An arginine on a β-strand of the target, a bacterial ABM domain-containing protein, lay within reach of the framework, CDR2 and CDR3 of a 121-residue nanobody. Nothing was measured experimentally; all structures and outcomes were computed.

Target sequence: MIARIWRASATPEGADGYERHFTGAVLPSLRGVAGHRGAYLLRRDADGRVEIEVMTLWDSMDAIRRFAGDDPATAVVEPAARAVLLGYDTTVTHHTVSVSHGDLQ

Starting nanobody: QVQLQESGGGLVQAGGSLRLSCAASRSLDENYLVNWYRQPPGMQRELVATINYNGKTAYADSVKGRFTISRDRARNTVYLQMNSLKPEDTGVYYCNAENFTGEGGPWKNYWGQGTQVTVSS

Computed backbone of the complex, before any changes:
């Protein structure tokens, strides 16, 4: 299993807007991709800024290429996301999940 | 590599104003956030204000309505206008450039040396 990690920064209002974009557009687009296993939207509030981390879980790099294209390290950032963010990763990292445990799978 | 130089710190009376400047050694493109941090005496650094390439801003609640971050891209300079200063605004103010596109690596941070701001009652 592969974890794909993307990071962004927003205002509190921008983070709420990104969350709406994530639930309304991003999650639906992932639902149809074979080999997609799950997604987490994480946020850490700091006074005046919200730090965002999205972790998506995948069976393989091939599954990721079906979503992200031939250069899988390139982030998929739609115009609606760009409109609400202060800054964001243009490239992502991929991690082998070496250990997993618990009910959140 | 980015080098940052702050200026404009000093001693000011409560209710006064001060403008800090942060000069960057080169132009910062759309992949950078520019931040002002401050370190009050005996405390950790705290974020004060952020500006992105397109001029979108964020502020700590403690400074909203009193401080304004702005940039002059032609001069490679970011400003912090500080109005209605209070003794609790006293601290060392640091400019920080945050590169959020580190090509699959962690975001890189570049720090200035800091400028002292002292607000007397």
């Amino acid at each position: 299993m592969i974890a794909r990690i993307w990071r962004a920064s927003a205002t509190p209002e921008g983070a709420d807007g990104y969350e709406r974009h994530f639930t309304g557009a991003v999650l639906p687009s992932l639902r149809g991709v074979a080999g997609h296993r799950g997604a987490y939207l994480l946020r850490r509030d700091a006074d005046g800024r919200v730090e965002i981390e999205v972790m998506t879980l995948w069976d393989s790099m091939d599954a990721i290429r079906r979503f992200a294209g031939d250069d899988p390290a390139t982030a998929v950032v739609e115009p609606a996301a760009r409109a609400v963010l202060l800054g964001y990763d243009t490239t992502v990292t991929h991690h082998t999940v070496s250990v997993s445990h618990g009910d959140l799978q | 590599q980015v080098q940052l130089q702050e200026s404009g710190g000093g001693l000011v009376q409560a209710g006064g104003s001060l403008r800090l400047s942060c000069a960057a050694s080169r132009s910062l493109d759309e992949n950078y956030l520019v931040n002002w941090y401050r370190q009050p005496p005996g405390m950790q650094r705290e974020l004060v204000a952020t500006i992105n390439y397109n001029g979108k801003t964020a502020y700590a609640d403690s400074v909203k309505g009193r401080f304004t971050i702005s940039r002059d891209r032609a001069r490679n300079t970011v400003y912090l206008q500080m109005n209605s200063l209070k003794p609790e605004d006293t601290g060392v103010y640091y400019c920080n450039a945050e590169n959020f596109t580190g090509e699959g690596g962690p975001w890189k941070n570049y720090w200035g040396q800091g400028t002292q701001v002292t607000v007397s009652s």

Residues are numbered sequentially along each chain, not by an antibody scheme. At the start, the arginine, Arg49, formed a salt bridge with binder Glu98 and hydrogen bonds with binder Asn35 and Thr50. Target Leu86 lay against CDR1 and CDR2, while CDR3 covered target residues 7–9 and 87–90. Each variant was built from, and compared with, the best design at that point, called the working design. All substitutions were in the binder.

## Variant 1: Y53F+N109H

Neither Tyr53 in CDR2 nor Asn109 in CDR3 touched the target consistently. Swapping in Y53F+N109H was predicted to make a stronger binder, which became the working design. The new side chains also lacked steady contacts, but the backbone of binder Gly102 gained a hydrogen bond to target Thr91. The benefit may have been indirect and could not be assigned to either substitution.

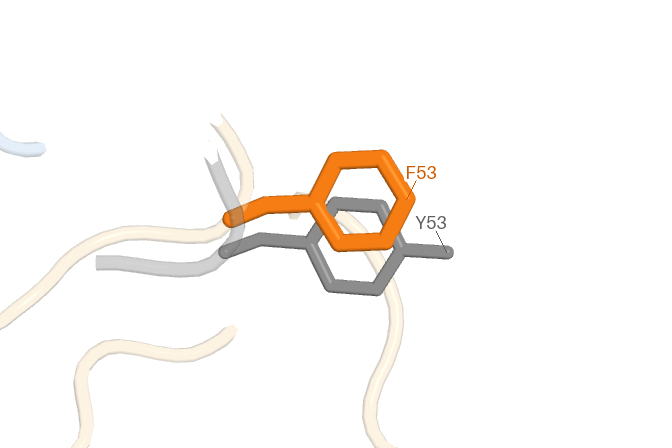
Y53F, with the old side chain gray and the new one orange; target residues, blue in the close-ups, are too distant to appear here. Here and below, any dashes link polar atoms that lie close in one sampled model; a bond that most other predictions lack is treated as absent in the text.

## Variant 2: T50Y+K56I

In CDR2, Thr50 hydrogen-bonded to target Arg49, and Lys56 rested on target Leu86. With T50Y+K56I introduced, predicted affinity improved, and both were carried forward.

Tyr50 packed against Arg49 and Leu86, and Ile56 against target Val84 and Leu86, probably covering this hydrophobic patch better than a small alcohol and a charged chain had. Binder Asn31, Asn52 and Asn54 gained hydrogen bonds to the target backbone at Tyr88, Leu85 and Arg82, respectively. The framework lost its Leu47 contact with target Arg49, along with a potentially repulsive approach of its Asp61 to target Asp47.

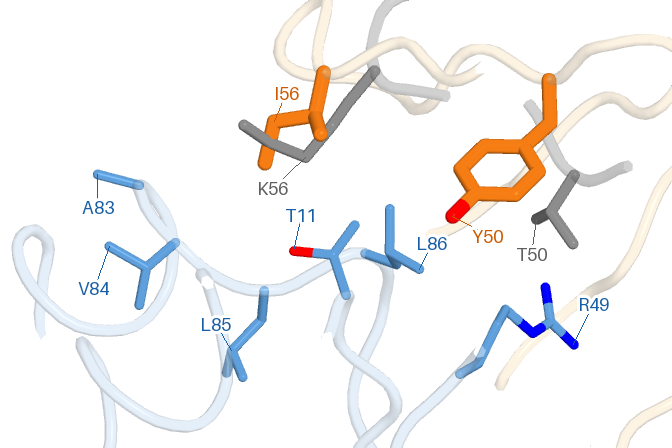
T50Y+K56I beside target Arg49, Val84 and Leu86.

## Variant 3: F53Y+T101G

Phe53 by now packed on target Tyr88, while Thr101 grazed target Asp89 and Thr90. The binder was changed by F53Y+T101G, and modelled binding was severely impaired. Tyr53 had no steady contact, Gly101 only brushed Thr90, and binder Asn31 lost its bond to the Tyr88 backbone. The restored hydroxyl may have disturbed ring packing, or glycine may have loosened CDR3.

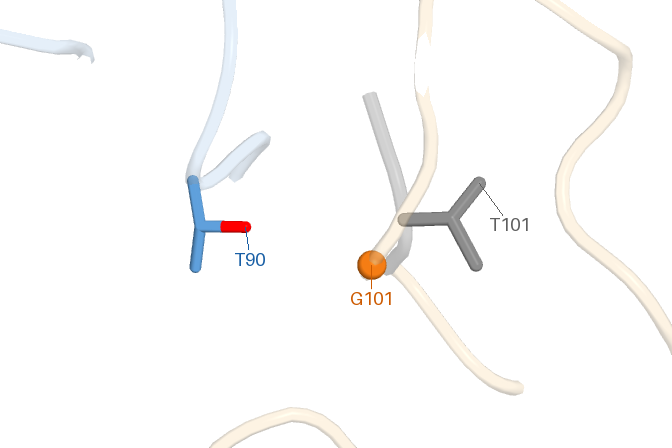
T101G beside target Thr90.

## Variant 4: Y50W+F100P

Tyr50 lay against target Arg49 and Leu86, and Phe100 in CDR3 against target Ser9, Gly87 and Tyr88. Swapping in Y50W+F100P left a far weaker predicted binder. No reliable binding geometry emerged, so contacts could not be assessed. Proline removes an aromatic ring and constrains the backbone, while tryptophan adds bulk; either could have been disruptive.

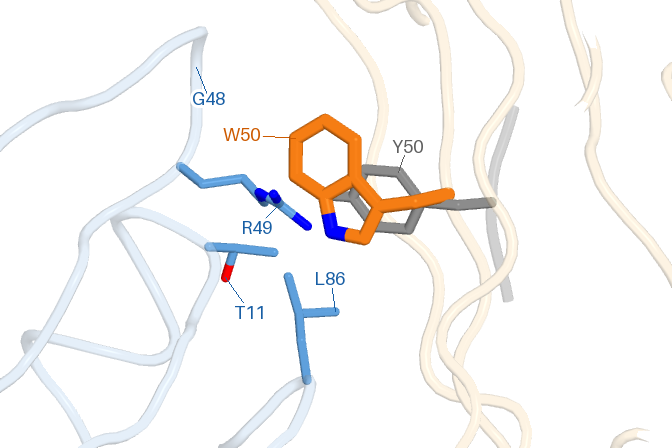
Y50W beside target Thr11, Arg49 and Leu86.

## Variant 5: Y50W

Tyr50, the ring bridging target Arg49 and Leu86, was next replaced alone. Y50W greatly compromised computed affinity. Trp50 retained Leu86 but not Arg49, binder Ile56 came off Leu86, and binder Asn31 lost its bond to target Tyr88. The larger indole apparently fitted poorly and displaced its neighbors, and it was damaging even without F100P.

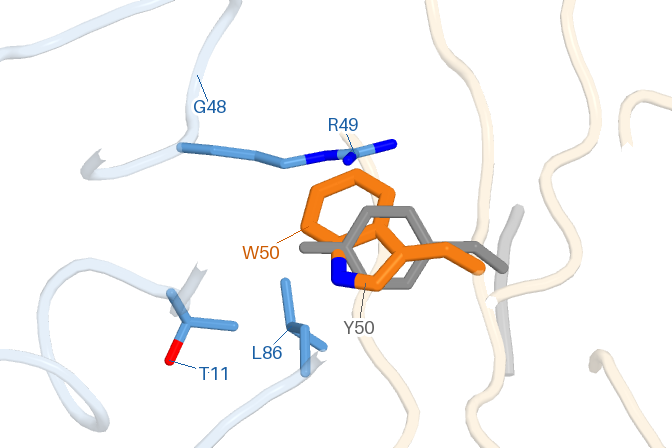
Y50W alone, with target Thr11, Gly48, Arg49 and Leu86.

## Variant 6: Y32I

Tyr32 in CDR1 had no persistent target contact. What followed from Y32I was an enhancement of predicted binding, and the variant became the working design. Ile32 made no steady contact either, so the interface did not explain the gain.

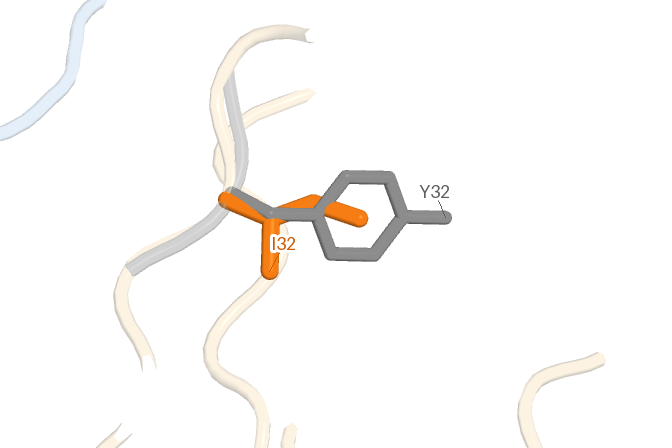
Y32I, with no target residue near enough to be drawn.

## Variant 7: N54D

Asn54 in CDR2 hydrogen-bonded to the backbone of Arg82, in a target helix. Swapping in N54D was expected to leave a weaker binder. Asp54 only grazed Arg82. An asparagine amide can donate a hydrogen bond to a backbone carbonyl, whereas a carboxylate cannot, which probably mattered more than any attraction to the arginine.

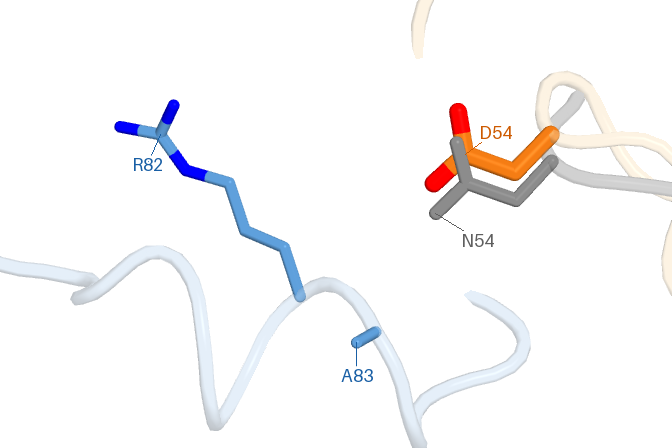
N54D beside target Arg82 and Ala83.

## Variant 8: F100V

Phe100 packed on target Ser9, Gly87 and Tyr88. Introduced alone, F100V gave a much lower predicted affinity. Val100 made only glancing contacts, and the binder shifted. Its Gly105 lost a hydrogen bond to target Arg7, its Trp107 left target Arg7 and Ala8, and its Glu103 approached the like-charged target Asp89. Binder Thr101 now packed on Tyr88, without making up the loss. Valine was probably too short to fill the space over Gly87, which has no side chain.

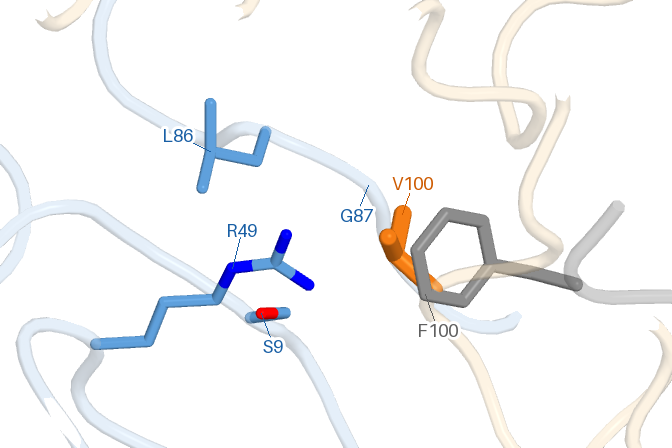
F100V, with the old binder overlaid on the new pose, near target Ser9, Arg49, Leu86 and Gly87.

## Variant 9: E98D+G105A

In CDR3, Glu98 formed the salt bridge with target Arg49, and the Gly105 backbone hydrogen-bonded to target Arg7. The change E98D+G105A sharply impaired modelled binding. Both interactions persisted, leaving the loss unexplained by contacts. Strain from the shorter acid or from the added methyl group was possible.

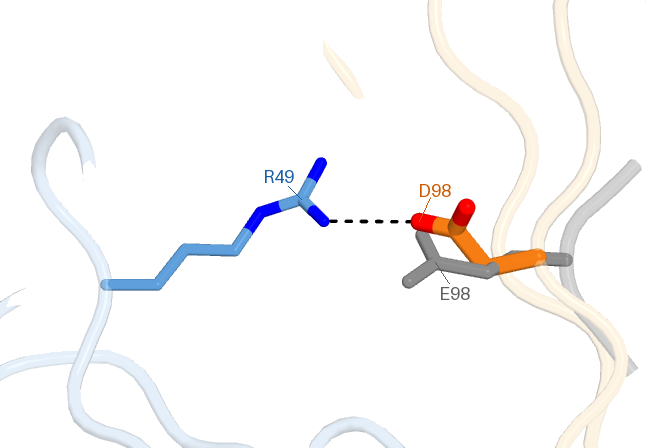
E98D beside target Arg49.

## Variant 10: F100Y

The Phe100 ring sat over target Ser9, Gly87 and Tyr88. Swapping in F100Y weakened predicted binding, though less than valine had. Tyr100 kept the same partners. A ring thus seemed to preserve the arrangement, while the hydroxyl may have been crowded or partly buried without a partner.

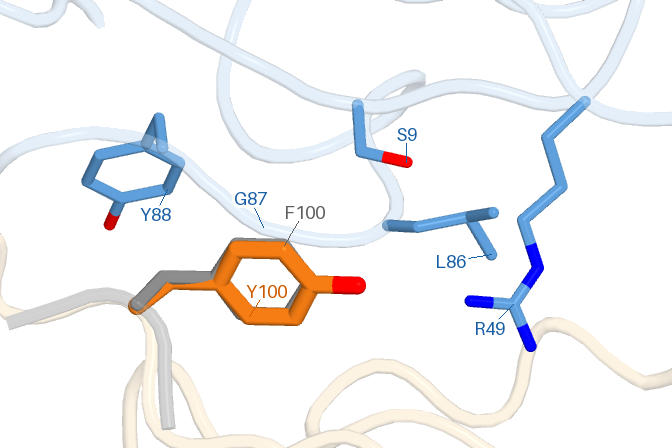
F100Y beside target Ser9, Gly87 and Tyr88.

## Variant 11: I56L

Ile56 packed on target Val84 and Leu86. With I56L introduced, computed affinity fell. Leu56 only skimmed target residues Ala83 to Leu86. Because the two side chains are isomers, the difference probably lay in shape, with β-branched isoleucine fitting more closely.

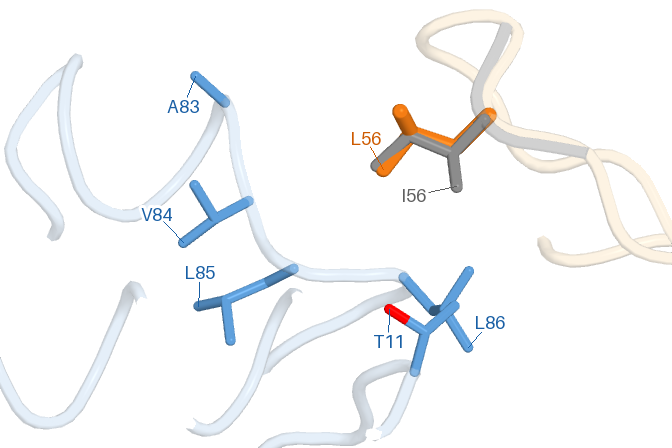
I56L beside target Ala83, Val84, Leu85 and Leu86.

## Variant 12: N31E+E103P

Asn31 in CDR1 packed on target Tyr88 and bonded to its backbone; Glu103 in CDR3 lightly touched target Thr91 and Thr93. N31E+E103P brought a large impairment of predicted binding. The model could not place the binder with confidence. Losing the amide donor or stiffening CDR3 with proline could each have contributed.

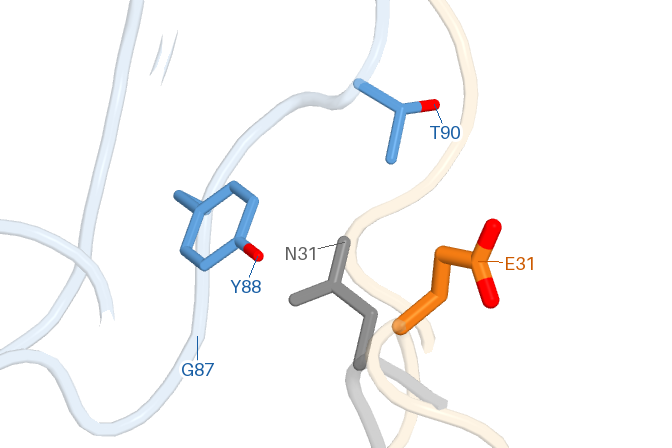
N31E beside target Gly87, Tyr88 and Thr90.

## Variant 13: G55D+E103G

Gly55 in CDR2 had no steady contact, and Glu103 only brushed target Thr91 and Thr93. Swapping in G55D+E103G produced a stronger predicted binder, adopted as the working design.

Asp55 made no steady contact, and Gly103 grazed target Arg7, Asp89 and Thr91. The adjacent binder Gly102, however, gained backbone-to-backbone hydrogen bonds with target Thr90 and Thr91, and a further bond to Thr90. Glycine plausibly let CDR3 settle against this target loop while removing an acid near Asp89, although neither substitution was tested alone.

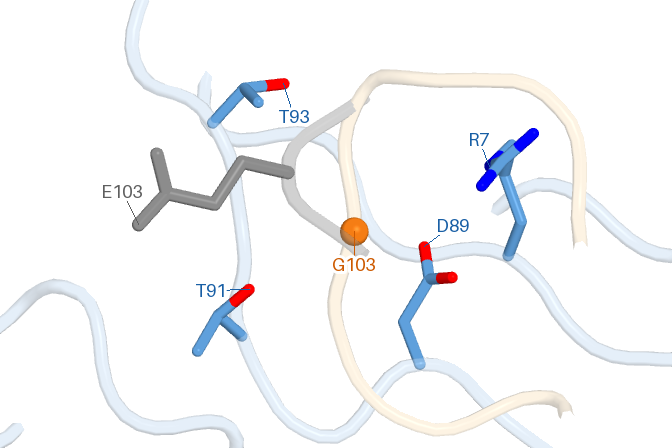
E103G beside target Arg7, Asp89, Thr91 and Thr93.

## Variant 14: L33E+N52E

Leu33 in CDR1 and Asn52 in CDR2 both packed on target Leu86, and Asn52 also bonded to the target backbone at Leu85 and Leu86. Introduced together, L33E+N52E severely compromised modelled affinity. No dependable complex was obtained. Burying carboxylates against a leucine is costly, and glutamate probably could not reproduce the amide's bonds.

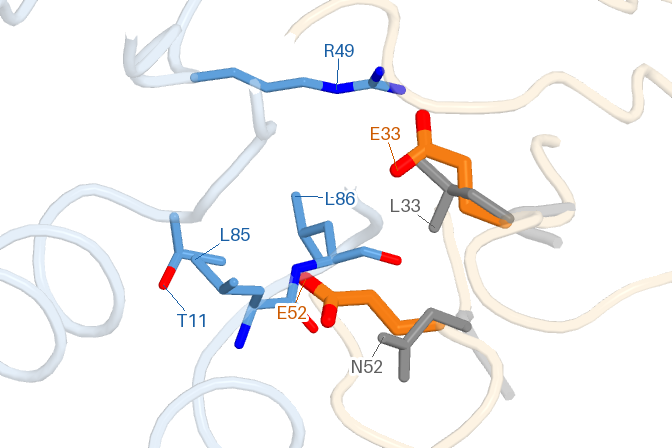
L33E+N52E overlaid on the earlier design's pose, near target Arg49, Leu85 and Leu86.

## Variant 15: G103V+G105Q

Gly103 lay lightly against target Arg7, Asp89 and Thr91, and the Gly105 backbone bonded to Arg7. The binder was changed by G103V+G105Q, and predicted binding declined. Val103 only grazed Thr91, and Gln105 only grazed Arg7. Binder Gly102 lost its pairing with the backbone of target Thr90 and Thr91, and binder Asn35 its bond to target Arg49. The added side chains likely hindered the close approach of CDR3.

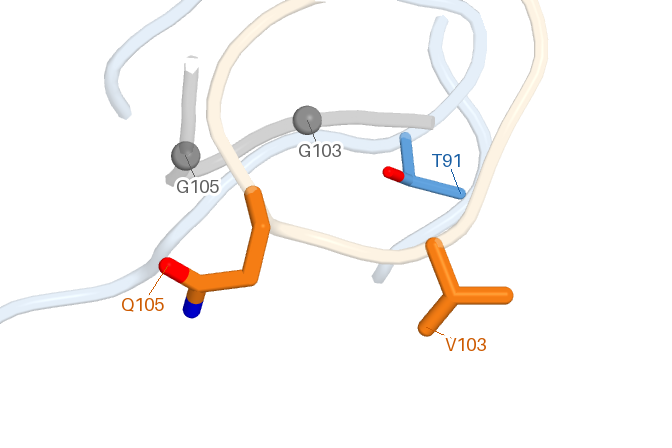
G103V+G105Q, with the old binder overlaid on the new pose, near target Thr91.

## Variant 16: F53L+F100K

Phe53 and Phe100 both packed on target Tyr88, with Phe100 also covering target Ser9 and Gly87. Swapping in F53L+F100K was predicted to leave a much weaker binder. Its position on the target was uncertain. Removing both rings probably stripped Tyr88 of much of its packing, and lysine added a charge that would be hard to bury.

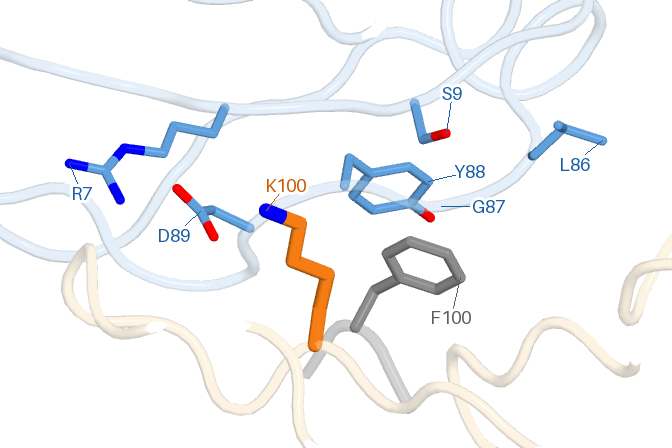
F100K beside target Ser9, Gly87, Tyr88 and Asp89.

## Variant 17: L33Q

Leu33 rested on target Leu86. With L33Q introduced, expected affinity was reduced. Gln33 still packed there, but binder Asn35 lost its bond to target Arg49, and binder Ile56 left target Val84. A polar side chain appeared to suit this hydrophobic cluster less well, consistent with the variant containing L33E.

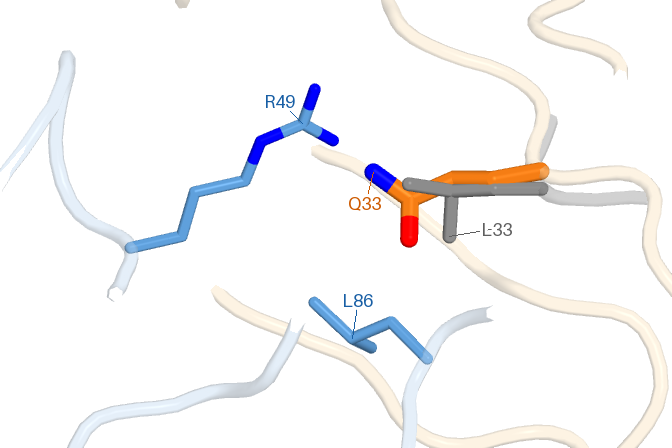
L33Q beside target Arg49 and Leu86.

## Variant 18: Y50H+G103S

Tyr50 by now spanned target Thr11, Arg49 and Leu86, while Gly103 skimmed target Arg7, Asp89 and Thr91. What followed from Y50H+G103S was a steep loss of computed binding. His50 kept only Leu86. Ser103 packed on Thr91, but binder Gly102 lost its pairing with the backbone of target Thr90. Histidine may have been too short to reach Arg49, and even serine may have disturbed the loop; the effects were not separated.

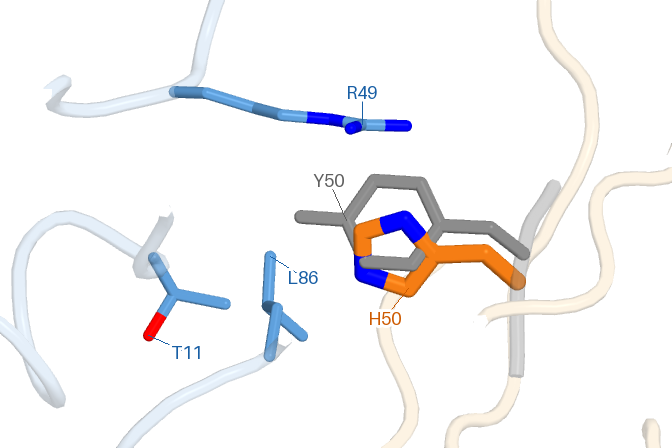
Y50H beside target Thr11, Arg49 and Leu86.

## Variant 19: G104Q+G105L

Gly104 lightly touched target Arg7, Asp89 and Thr93, and Gly105 bonded to Arg7 through its backbone. Swapping in G104Q+G105L gave a far weaker predicted binder. Gln104 had no steady contact, and Leu105 packed on Arg7 without the hydrogen bond. Binder Gly102 again lost its pairing with the backbone of target Thr90 and Thr91, suggesting that the loop's shape depended on its glycines.

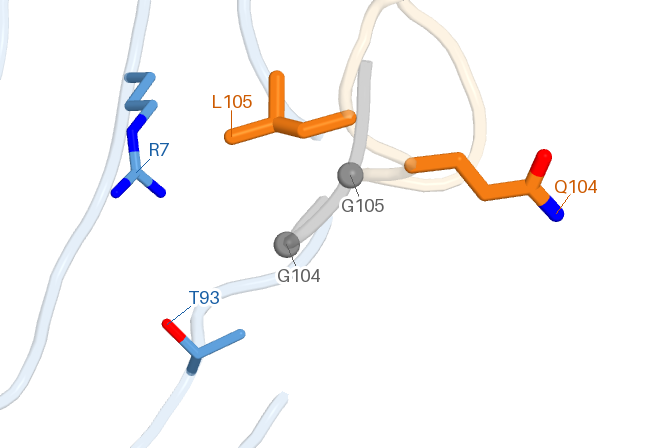
G104Q+G105L beside target Arg7 and Thr93.

## The final design and the site's preferences

Variant 13 was the best overall, carrying Y32I+T50Y+Y53F+G55D+K56I+E103G+N109H. It was predicted to bind far better than the starting nanobody, with a confidently modelled interface.

Final sequence: QVQLQESGGGLVQAGGSLRLSCAASRSLDENILVNWYRQPPGMQRELVAYINFNDITAYADSVKGRFTISRDRARNTVYLQMNSLKPEDTGVYYCNAENFTGGGGPWKHYWGQGTQVTVSS

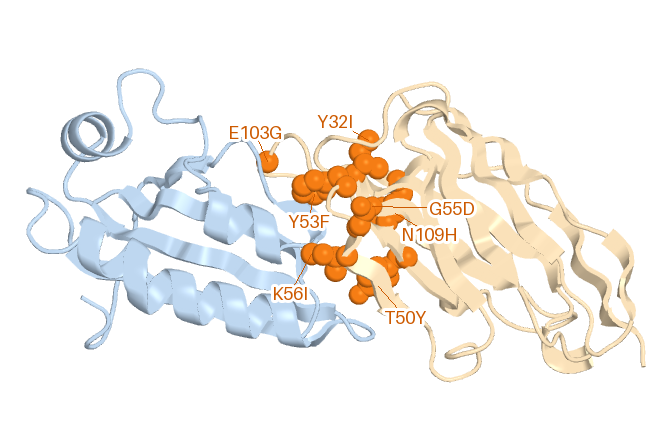
The final complex, with the target pale blue, the binder pale orange and the side chains that differ from the start as orange spheres.

Around target Val84 and Leu86, the predictions favored closely fitted hydrophobic side chains: binder Leu33, Ile56 and Tyr50. Tyrosine also reached target Arg49, which tryptophan and histidine did not, while binder Glu98 and Asn35 supplied that arginine's polar partners. Target Tyr88 was best served by phenylalanines at binder positions 53 and 100, with the clearest evidence at 100.

The target backbone at Arg82, Leu85–Leu86 and Tyr88 was met by the neutral amides of binder Asn54, Asn52 and Asn31. In CDR3, the predictions favored glycines at 102–105, which lay against target Arg7, Thr90 and Thr91, alongside Trp107, which covered target Arg7–Ser9 and bonded to Asp89 in the final model but was never varied.

The predictions disfavored acids in place of those asparagines, polar residues at 33, a smaller or hydroxylated side chain at 100, and added bulk in the glycine run, although several of these appeared only in paired substitutions. Even the conservative N54D, I56L and F100Y lowered predicted affinity, suggesting that this site depended on exact shape and hydrogen-bonding chemistry.